# Substitutions in a nanobody designed against ThiS from Vibrio caribbeanicus

Target, the sulfur carrier protein ThiS: MTLEKHLSSRVSERVDNNTVNILLNGESRQVHQNSSLYTLVKQEKLIDRGVVIAINNQIIPHHQWEQKLMVEGDNISIFQAIAGG

Starting nanobody (VHH): QVQLVESGGGLVRTGGSLRLSCAASGSISSVILTKWYRQAPGLQREWIATIIPGEPPWYASSVEGRFTGSRENEETVYLYLNNLEPEDTAVYYCEVVDILTRKSYWGQGTQVTVSS

Structure prediction before any mutation:
């Protein structure tokens, strides 16, 4: 076993430096550094579901989602706007 | 504590119009969503509109083009019901969702009756 294979199996423990921690509807979540709100909406399968997103008690309009990057400590809330609950 | 009061319901003839209001009192954040629902006798409650700060409202297809929602201020939202038909007869409810706390508040409802 070469040193490179040994180091490669340990790299996975250090890769999380590329993530930031956010709150999503009150639960901790890790997202990739420099991820946009659009990426989050896509990952949560919420595209075209009539949702509203707020970061730190401020609603972020749909047209800004692709440009709005998530940062460490963001408090993100996703609300359904078209159905009860 | 927060109290929600719907008002503006009543009896109206087919083709008529009404303006419903949803007024919140008490401690509530400045950023809220207001959703409108209705419940006809014997049916499940139906979502009909959502009023969002900074974005156009969303409407159920059953009311789009006839109903219009608007925000008067941080405490009061209106729903304009136009070209009413007997099938619009229901108790209309508002739900206010506080974005900061994620808490929901409901009013007691206001009756709309559309006669032919």
């Amino acid at each position: 076993m070469t040193l490179e294979k040994h180091l490669s199996s340990r790299v996975s423990e250090r890769v999380d430096n590329n993530t930031v921690n956010i709150l999503l509807n009150g639960e901790s979540r890790q997202v990739h550094q420099n991820s946009s709100l659009y990426t989050l909406v896509k990952q949560e399968k919420l595209i075209d579901r009539g949702v509203v997103i707020a970061i730190n008690n401020q609603i972020i309009p749909h047209h800004q989602w692709e440009q709005k990057l998530m940062v460490e400590g963001d408090n993100i809330s996703i609300f359904q706007a078209i159905a009860g609950g | 504590q927060v109290q929600l009061v719907e008002s503006g319901g009543g009896l109206v003839r087919t083709g008529g119009s009404l303006r419903l209001s949803c007024a919140a009192s008490g401690s509530i954040s400045s950023v809220i969503l207001t959703k409108w629902y209705r419940q006809a006798p014997g049916l499940q409650r139906e979502w009909i509109a959502t009023i969002i700060p900074g974005e156009p409202p969303w409407y159920a297809s059953s009311v789009e083009g006839r109903f219009t929602g608007s925000r008067e201020n941080e405490e009061t939202v209106y729903l304009y019901l136009n070209n009413l038909e007997p099938e619009d007869t229901a108790v209309y409810y508002c739900e206010v969702v506080d974005i900061l706390t994620r808490k929901s508040y409901w009013g007691q409802g206001t009756q709309v009756t559309v006669s032919s």

The site centred on the ThiS strand residues Val52 and Phe79, bordered by loops carrying Asn57, Ile59, Pro61 and Ala81 to Ala83, and by His62 in a helix. In the starting design, CDR1 and CDR3 covered the surface from ThiS Asn57 to Phe79, while CDR2 reached Pro61 and His62 and shared the Ala81 loop with the framework. Structures and effects on binding were all computed, and none was measured experimentally.

Numbering is sequential along each chain. Below, target residues are introduced by "ThiS", and all others belong to the nanobody. Each mutant was made from, and compared with, the best design at that point, termed the working design.

(1) Leu33Phe in CDR1 was combined with Ile99Val in CDR3. Leu33 had touched ThiS Val52 and Phe79, and Ile99 had touched ThiS Phe79. Relative to the starting design, this mutant was predicted to be much the stronger binder, and it became the working design. Phe33 additionally reached ThiS Ile59, while Val99 lay against ThiS Ala54, Asn57, Ile59 and Phe79. Ile52 also gained ThiS Ile59, and Arg102 gained ThiS Ser77. A larger ring together with a shorter branched side chain probably fitted this hydrophobic surface more closely, although neither substitution could be credited alone.

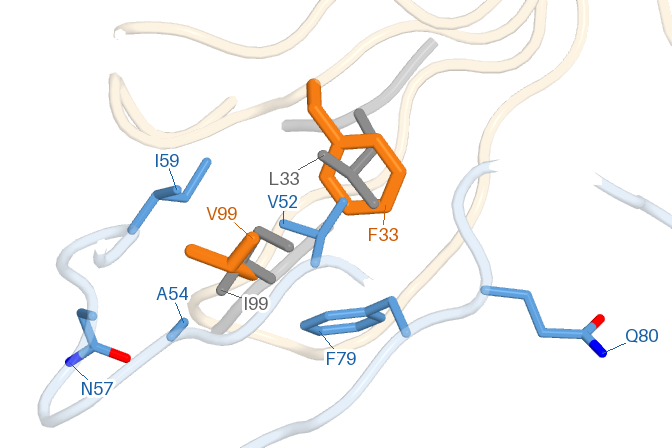
Leu33Phe and Ile99Val with ThiS Val52, Ala54, Asn57, Ile59 and Phe79, showing old side chains in gray, new ones in orange and target residues in blue. In every panel, a dashed line is a polar contact in that particular model; some don't hold up in repeat predictions, and the text doesn't count them.

(2) Ile32Leu in CDR1 was paired with Gly54Leu in CDR2. Ile32 had only grazed ThiS Ile59, as Gly54 had ThiS Pro61 and His63. The substitutions appeared to improve modelled binding, and both were carried forward. Leu32 remained marginal, but Leu54 rested on ThiS Pro61, plausibly supplying nonpolar surface that glycine lacked. Elsewhere, the Ser29 backbone formed a hydrogen bond to ThiS Asn57, and Leu100 reached ThiS Asn56.

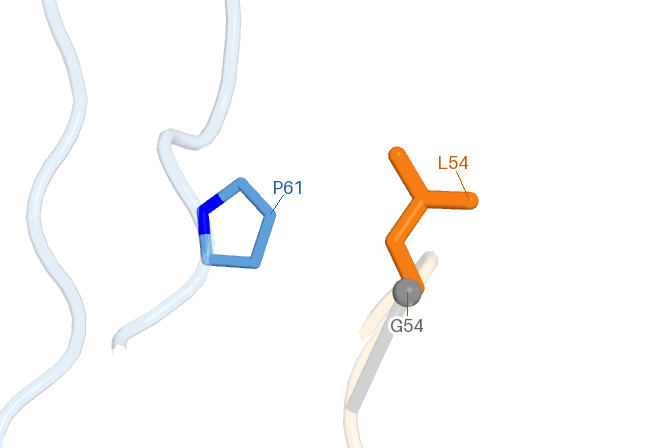
Gly54Leu beside ThiS Pro61.

(3) Glu55Phe was combined with Val99Trp. Glu55 had contacted ThiS Pro61 and His62, hydrogen bonding to the latter's backbone, and Val99 had contacted ThiS Ala54, Asn57, Ile59 and Phe79. The prediction flagged this pair as far looser than the working design. No reliable binding arrangement emerged. Tryptophan may have been too large for the space valine occupied, and a phenylalanine side chain could not replace the glutamate's hydrogen bond.

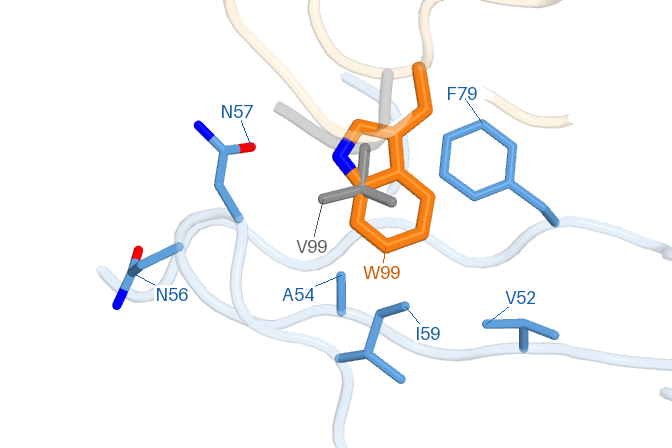
Val99Trp with ThiS Ala54, Asn57, Ile59 and Phe79.

(4) Val31Tyr and Lys35Gln both altered CDR1. Val31 had touched ThiS Asn57 and Ile59, bonding to the former through its own backbone, and Lys35 had bonded to the backbone of ThiS Gln80. Against the working design, the mutant was expected to be a much weaker binder. The nanobody shifted, leaving Tyr31 against ThiS Asn57 alone and Gln35 scarcely in contact. Both hydrogen bonds disappeared, and framework Trp47 moved off ThiS Ile82 and Ala83. The bulkier ring or the loss of lysine's charged tip may have unseated the interface.

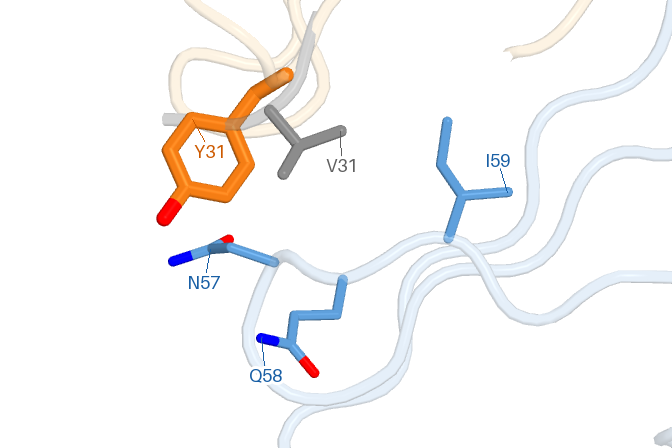
Val31Tyr with ThiS Asn57, Gln58 and Ile59.

(5) Val31Arg was paired with Trp58Leu in CDR2. Val31 had sat against ThiS Asn57 and Ile59, and Trp58 against ThiS Gly50, Ala81 and Ile82. In the model, the substitutions appeared to impair binding. Neither new residue made more than glancing contact, and the backbones of residues 29 and 31 no longer bonded to ThiS Asn57. Leucine was probably too small to cover the indole's footprint, and arginine a poor replacement for a compact nonpolar group.

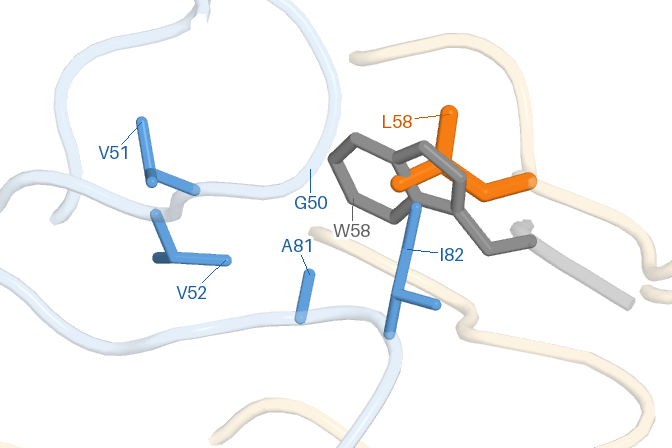
Trp58Leu with ThiS Gly50, Ala81 and Ile82.

(6) Phe33Tyr and Trp58Tyr exchanged aromatic residues. Phe33 had spanned ThiS Val52, Ile59 and Phe79, and Trp58 had covered ThiS Gly50, Ala81 and Ile82. This pair was computed to bind more loosely than the working design. Tyr33 retained only ThiS Phe79, and Tyr58 lost ThiS Ala81. The added hydroxyl at position 33 was probably ill suited to its nonpolar surroundings, while the smaller ring at position 58 offered less surface.

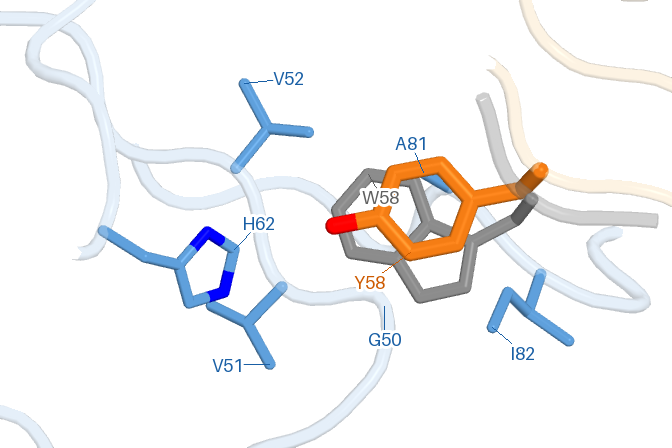
Trp58Tyr with ThiS Gly50, Val52, His62, Ala81 and Ile82.

(7) Phe33Tyr was next combined with Leu100Met in CDR3. Phe33 had contacted ThiS Val52, Ile59 and Phe79, and Leu100 had contacted ThiS Asn56 and Asn57. Compared with the working design, the mutant was predicted to be far weaker. Tyr33 again kept only ThiS Phe79, Met100 lost ThiS Asn56, and Arg102 no longer rested on ThiS Ser77. The repeated pattern suggested that tyrosine fitted poorly at position 33, although it was never tested alone.

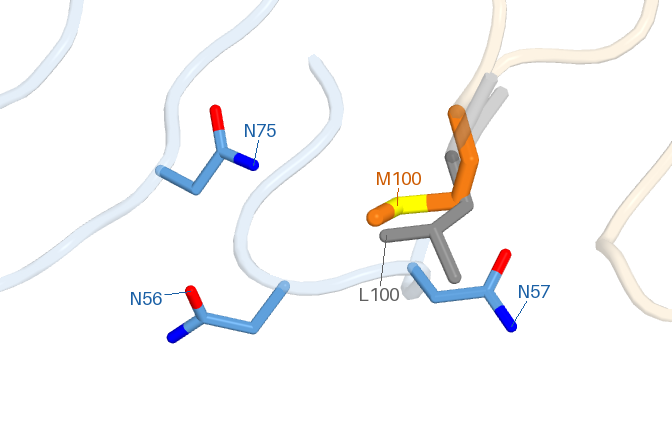
Leu100Met with ThiS Asn56, Asn57 and Asn75.

(8) Leu32Ile and Val99Ile restored two starting residues. Leu32 had brushed ThiS Ile59, whereas Val99 had engaged ThiS Ala54, Asn57, Ile59 and Phe79. The reversions appeared to impair computed binding severely. Ile32 stayed marginal, but Ile99 lost ThiS Ala54 and Asn57, Phe33 lost ThiS Ile59, and the CDR1 backbone bonds to ThiS Asn57 vanished. Together with mutant 1, this suggested that even one extra carbon at position 99 could hold the neighbouring residues away from the target.

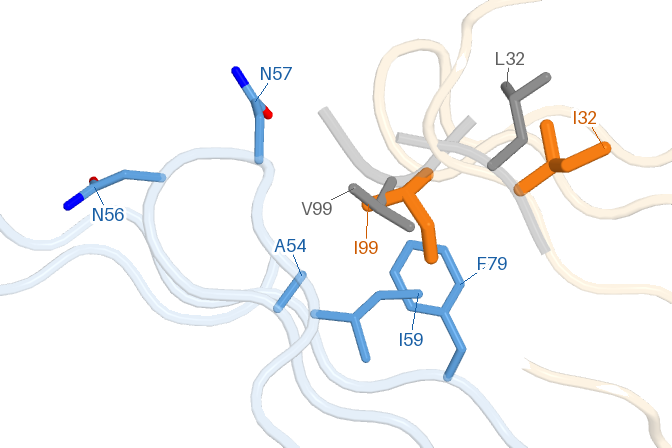
Leu32Ile and Val99Ile with ThiS Ala54, Asn57, Ile59 and Phe79.

(9) Phe33Gly was paired with Arg102Lys in CDR3. Phe33 had covered ThiS Val52, Ile59 and Phe79, and Arg102 had lain along ThiS Asn25, Ser77 and Phe79, hydrogen bonding to the serine. The calculation marked this mutant as far looser than the working design. The nanobody could not be placed with confidence. Removing the ring probably left a central gap, and lysine may not have reproduced arginine's flat, hydrogen-bonding end.

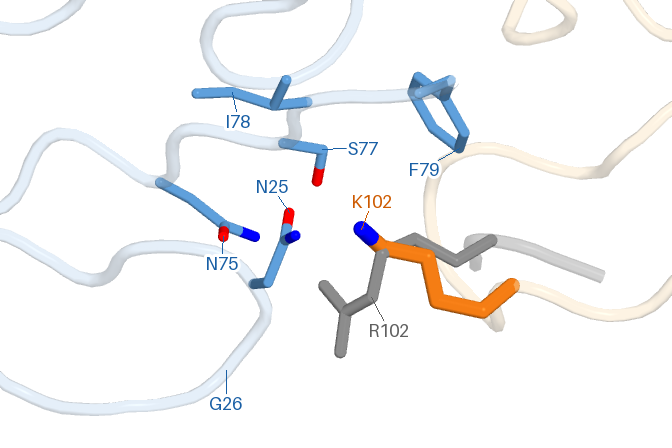
Arg102Lys, superimposed on the working design's pose, with ThiS Asn25, Ser77 and Phe79.

(10) Lys35Pro was combined with Val97Ala in CDR3. Lys35 had bonded to the ThiS Gln80 backbone, and Val97 had touched ThiS Phe79. Relative to the working design, this was expected to be a much weaker binder. The complex was too uncertain for contacts to be assigned. Proline could not supply lysine's hydrogen bond and may have distorted the local backbone, while alanine offered less nonpolar surface than valine.

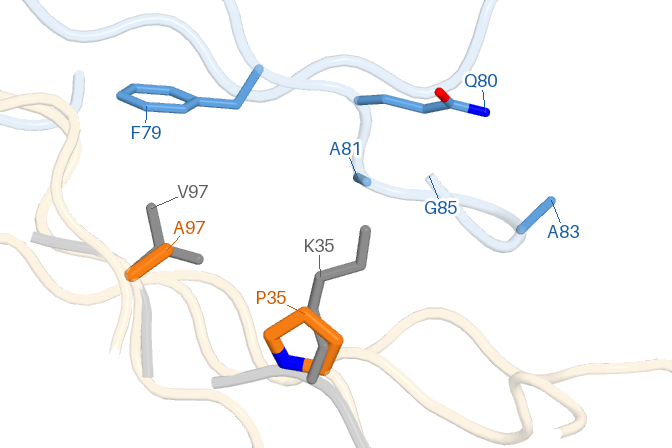
Lys35Pro and Val97Ala, superimposed on the working design's pose, with ThiS Phe79, Gln80 and Ala81.

(11) Leu54Ala accompanied Arg102Phe. Leu54 had rested on ThiS Pro61, and Arg102 on ThiS Asn25, Ser77 and Phe79. The substitutions appeared to weaken modelled binding greatly. Ala54 hardly reached the proline, and Phe102 kept arginine's neighbours without its hydrogen bond. Phe33 also lost ThiS Val52 and Ile59, and Val99 lost ThiS Ile59, suggesting that changes at the edges had loosened the centre.

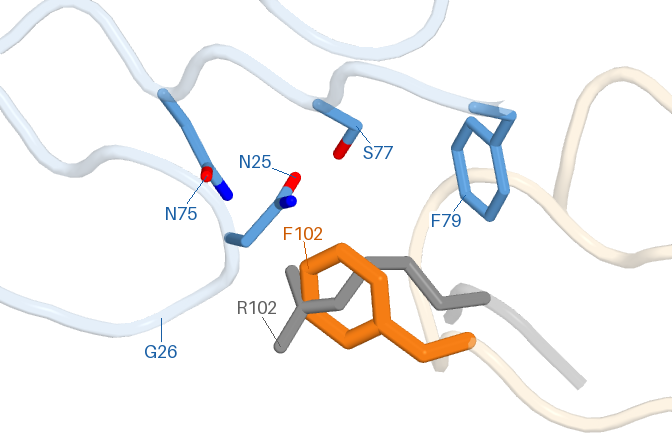
Arg102Phe with ThiS Asn25, Ser77 and Phe79.

(12) Ser29Arg and Leu100Asp introduced opposite charges. The Ser29 backbone had bonded to ThiS Asn57, and Leu100 had touched ThiS Asn56 and Asn57. The prediction flagged the pair as looser than the working design. Arg29 made no persistent contact. Asp100 hydrogen bonded to ThiS Asn57, but Val31 lost its hold on that residue. The new bond apparently did not compensate for those lost from CDR1.

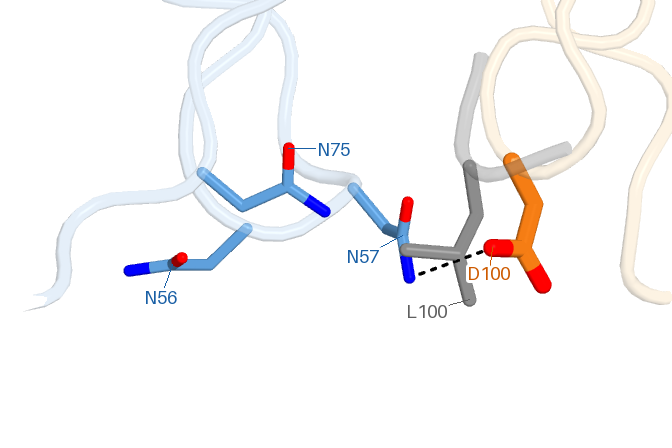
Leu100Asp with ThiS Asn56, Asn57 and Asn75.

(13) Leu32Phe was paired with Arg102Ser. Leu32 had grazed ThiS Ile59, and Arg102 had contacted ThiS Asn25, Ser77 and Phe79. Against the working design, the mutant was computed to be much the weaker binder. Phe32 gained nothing, Ser102 touched only ThiS Phe79, and the CDR1 backbone bonds to ThiS Asn57 were lost. Serine was probably too short to span arginine's partners, although the ring at position 32 may also have disturbed CDR1.

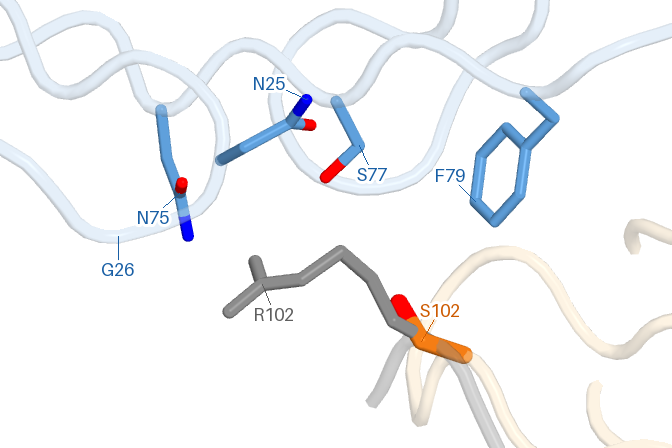
Arg102Ser with ThiS Asn25, Ser77 and Phe79.

(14) Leu54Thr was combined with Val99Phe. Leu54 had covered ThiS Pro61, and Val99 had sat among ThiS Ala54, Asn57, Ile59 and Phe79. The substitutions appeared to impair predicted binding sharply. No dependable orientation was found. Crowding at position 99 would be consistent with the isoleucine and tryptophan mutants, but a contribution from the smaller, more polar Thr54 could not be excluded.

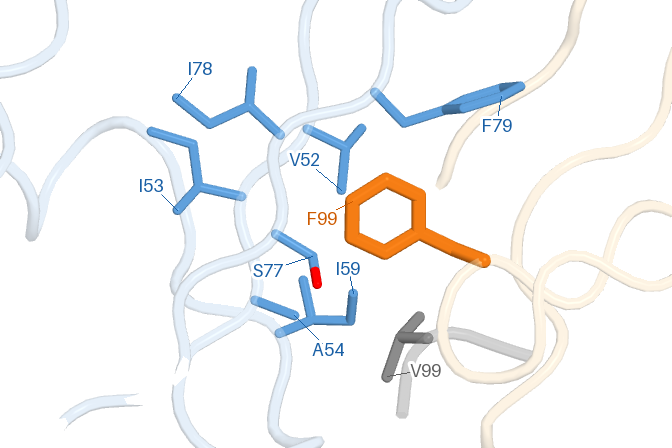
Val99Phe with ThiS Val52, Ala54, Ile59 and Phe79.

(15) Phe33Met accompanied Ile52Leu in CDR2. Both original residues had touched ThiS Val52 and Ile59, and Phe33 had also touched ThiS Phe79. The model marked this mutant as looser than the working design. Both replacements lost ThiS Ile59, although Lys35 and Trp47 gained interactions with ThiS Ala81. Because the new side chains were still hydrophobic, the difference probably lay in their shape.

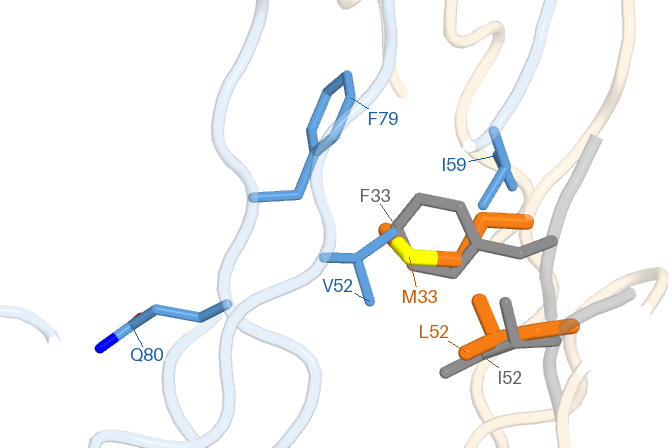
Phe33Met and Ile52Leu with ThiS Val52, Ile59 and Phe79.

(16) Leu54Met was paired with Leu100Phe. Leu54 had contacted ThiS Pro61, and Leu100 had contacted ThiS Asn56 and Asn57. Compared with the working design, this was predicted to be a far weaker binder. Met54 kept the proline contact, whereas Phe100 lost ThiS Asn56, and the CDR1 backbone bonds to ThiS Asn57 disappeared. The rigid ring may have interfered with the fit around that target loop.

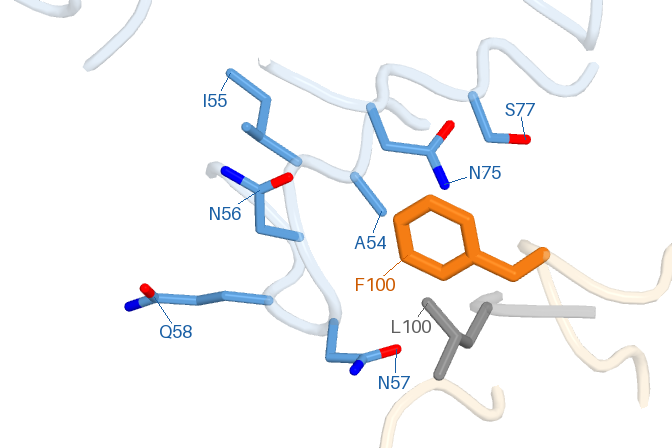
Leu100Phe with ThiS Asn56, Asn57, Asn75 and Ser77.

(17) Leu32Thr was combined with Ile52Val. Leu32 had brushed ThiS Ile59, and Ile52 had lain against ThiS Val52 and Ile59. The substitutions appeared to improve computed binding, and the mutant became the working design. Both positions kept their contacts. Trp47 gained a hydrogen bond to the ThiS Ala81 backbone, while Ser29 lost its bond to ThiS Asn57. Smaller side chains may have let the nanobody settle more favourably, but the contacts did not clearly explain the gain.

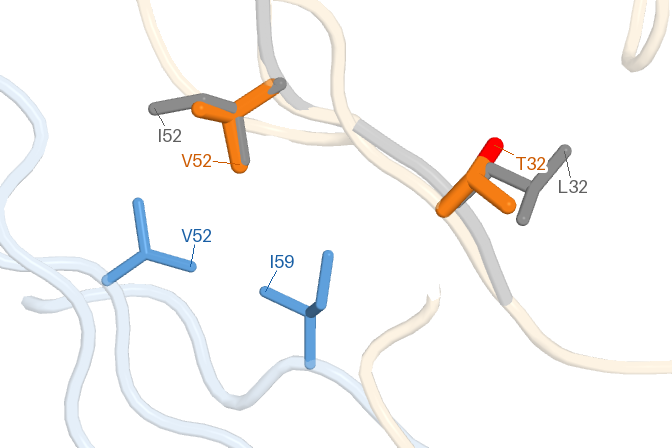
Leu32Thr and Ile52Val with ThiS Val52 and Ile59.

(18) Ser30Val in CDR1 accompanied Leu100Val. In the new working design, Ser30 had grazed ThiS Asn57, and Leu100 had rested on ThiS Asn56. The pair was expected to bind more loosely than that design. Val30 had no stable contact, Val100 touched ThiS Asn57 instead of Asn56, and Val31 lost its backbone hydrogen bond. As with the other replacements of Leu100, a poorer fit to this asparagine loop was a plausible cause.

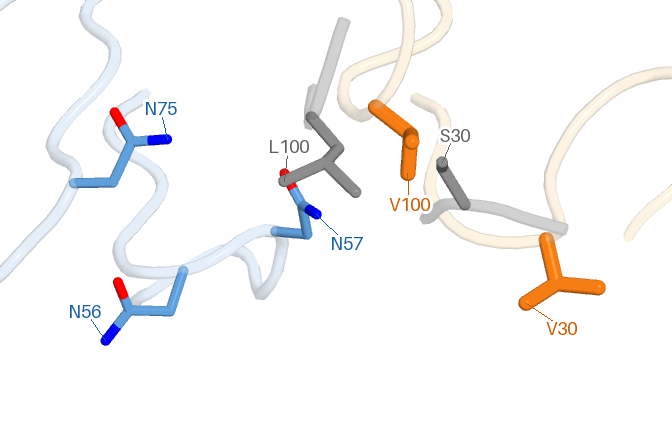
Ser30Val and Leu100Val with ThiS Asn56, Asn57 and Asn75.

(19) Ser30Leu was paired with Asp98Asn in CDR3. The original residues had made only glancing contact with ThiS Asn57 and Phe79, respectively. Relative to the working design, the mutant was predicted to be the weaker binder. Both replacements remained equally peripheral, so the contacts offered no explanation.

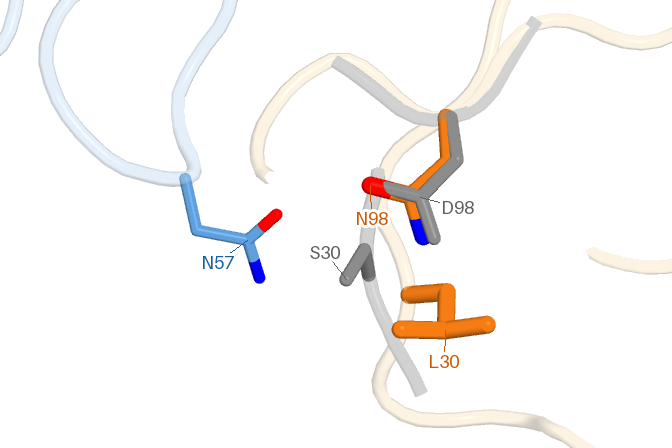
Ser30Leu and Asp98Asn with ThiS Asn57.

The best design overall was mutant 17, which differed from the start by Ile32Thr, Leu33Phe, Ile52Val, Gly54Leu and Ile99Val. Its interface was modelled with confidence, and it was predicted to bind far better than the starting nanobody.

Final sequence: QVQLVESGGGLVRTGGSLRLSCAASGSISSVTFTKWYRQAPGLQREWIATIVPLEPPWYASSVEGRFTGSRENEETVYLYLNNLEPEDTAVYYCEVVDVLTRKSYWGQGTQVTVSS

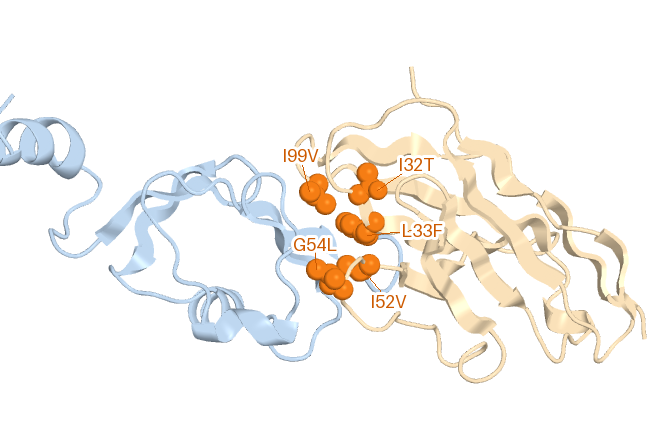
The final complex, with ThiS in pale blue, the nanobody in pale orange and side chains that differ from the start as orange spheres.

Because substitutions were made in pairs, preferences at single positions remained inferences. The predictions favoured a closely fitted hydrophobic centre over ThiS Val52, Ile59 and Phe79, with phenylalanine at position 33 and compact valines at positions 52, 97 and 99. Around it, they favoured leucine at position 54 against ThiS Pro61, leucine at position 100 against ThiS Asn56, and the broad ring of Trp58 over ThiS Gly50, Ala81 and Ile82. Hydrogen bonds completed the preferred interface, linking the Val31 backbone to ThiS Asn57, Glu55 to ThiS His62, Arg102 to ThiS Ser77, and Lys35, Trp47 and Thr50 to the ThiS backbone between Gln80 and Ala83.

The predictions disfavoured mutants with side chains larger than valine at position 99, tyrosine or a non-aromatic residue at position 33, bulky residues at position 31 or smaller ones at position 58, as well as those replacing Lys35, Leu54, Leu100 or Arg102. Overall, they favoured a binder that covered ThiS Ile59 and Phe79 without crowding and kept its backbone within hydrogen-bonding reach of ThiS Asn57.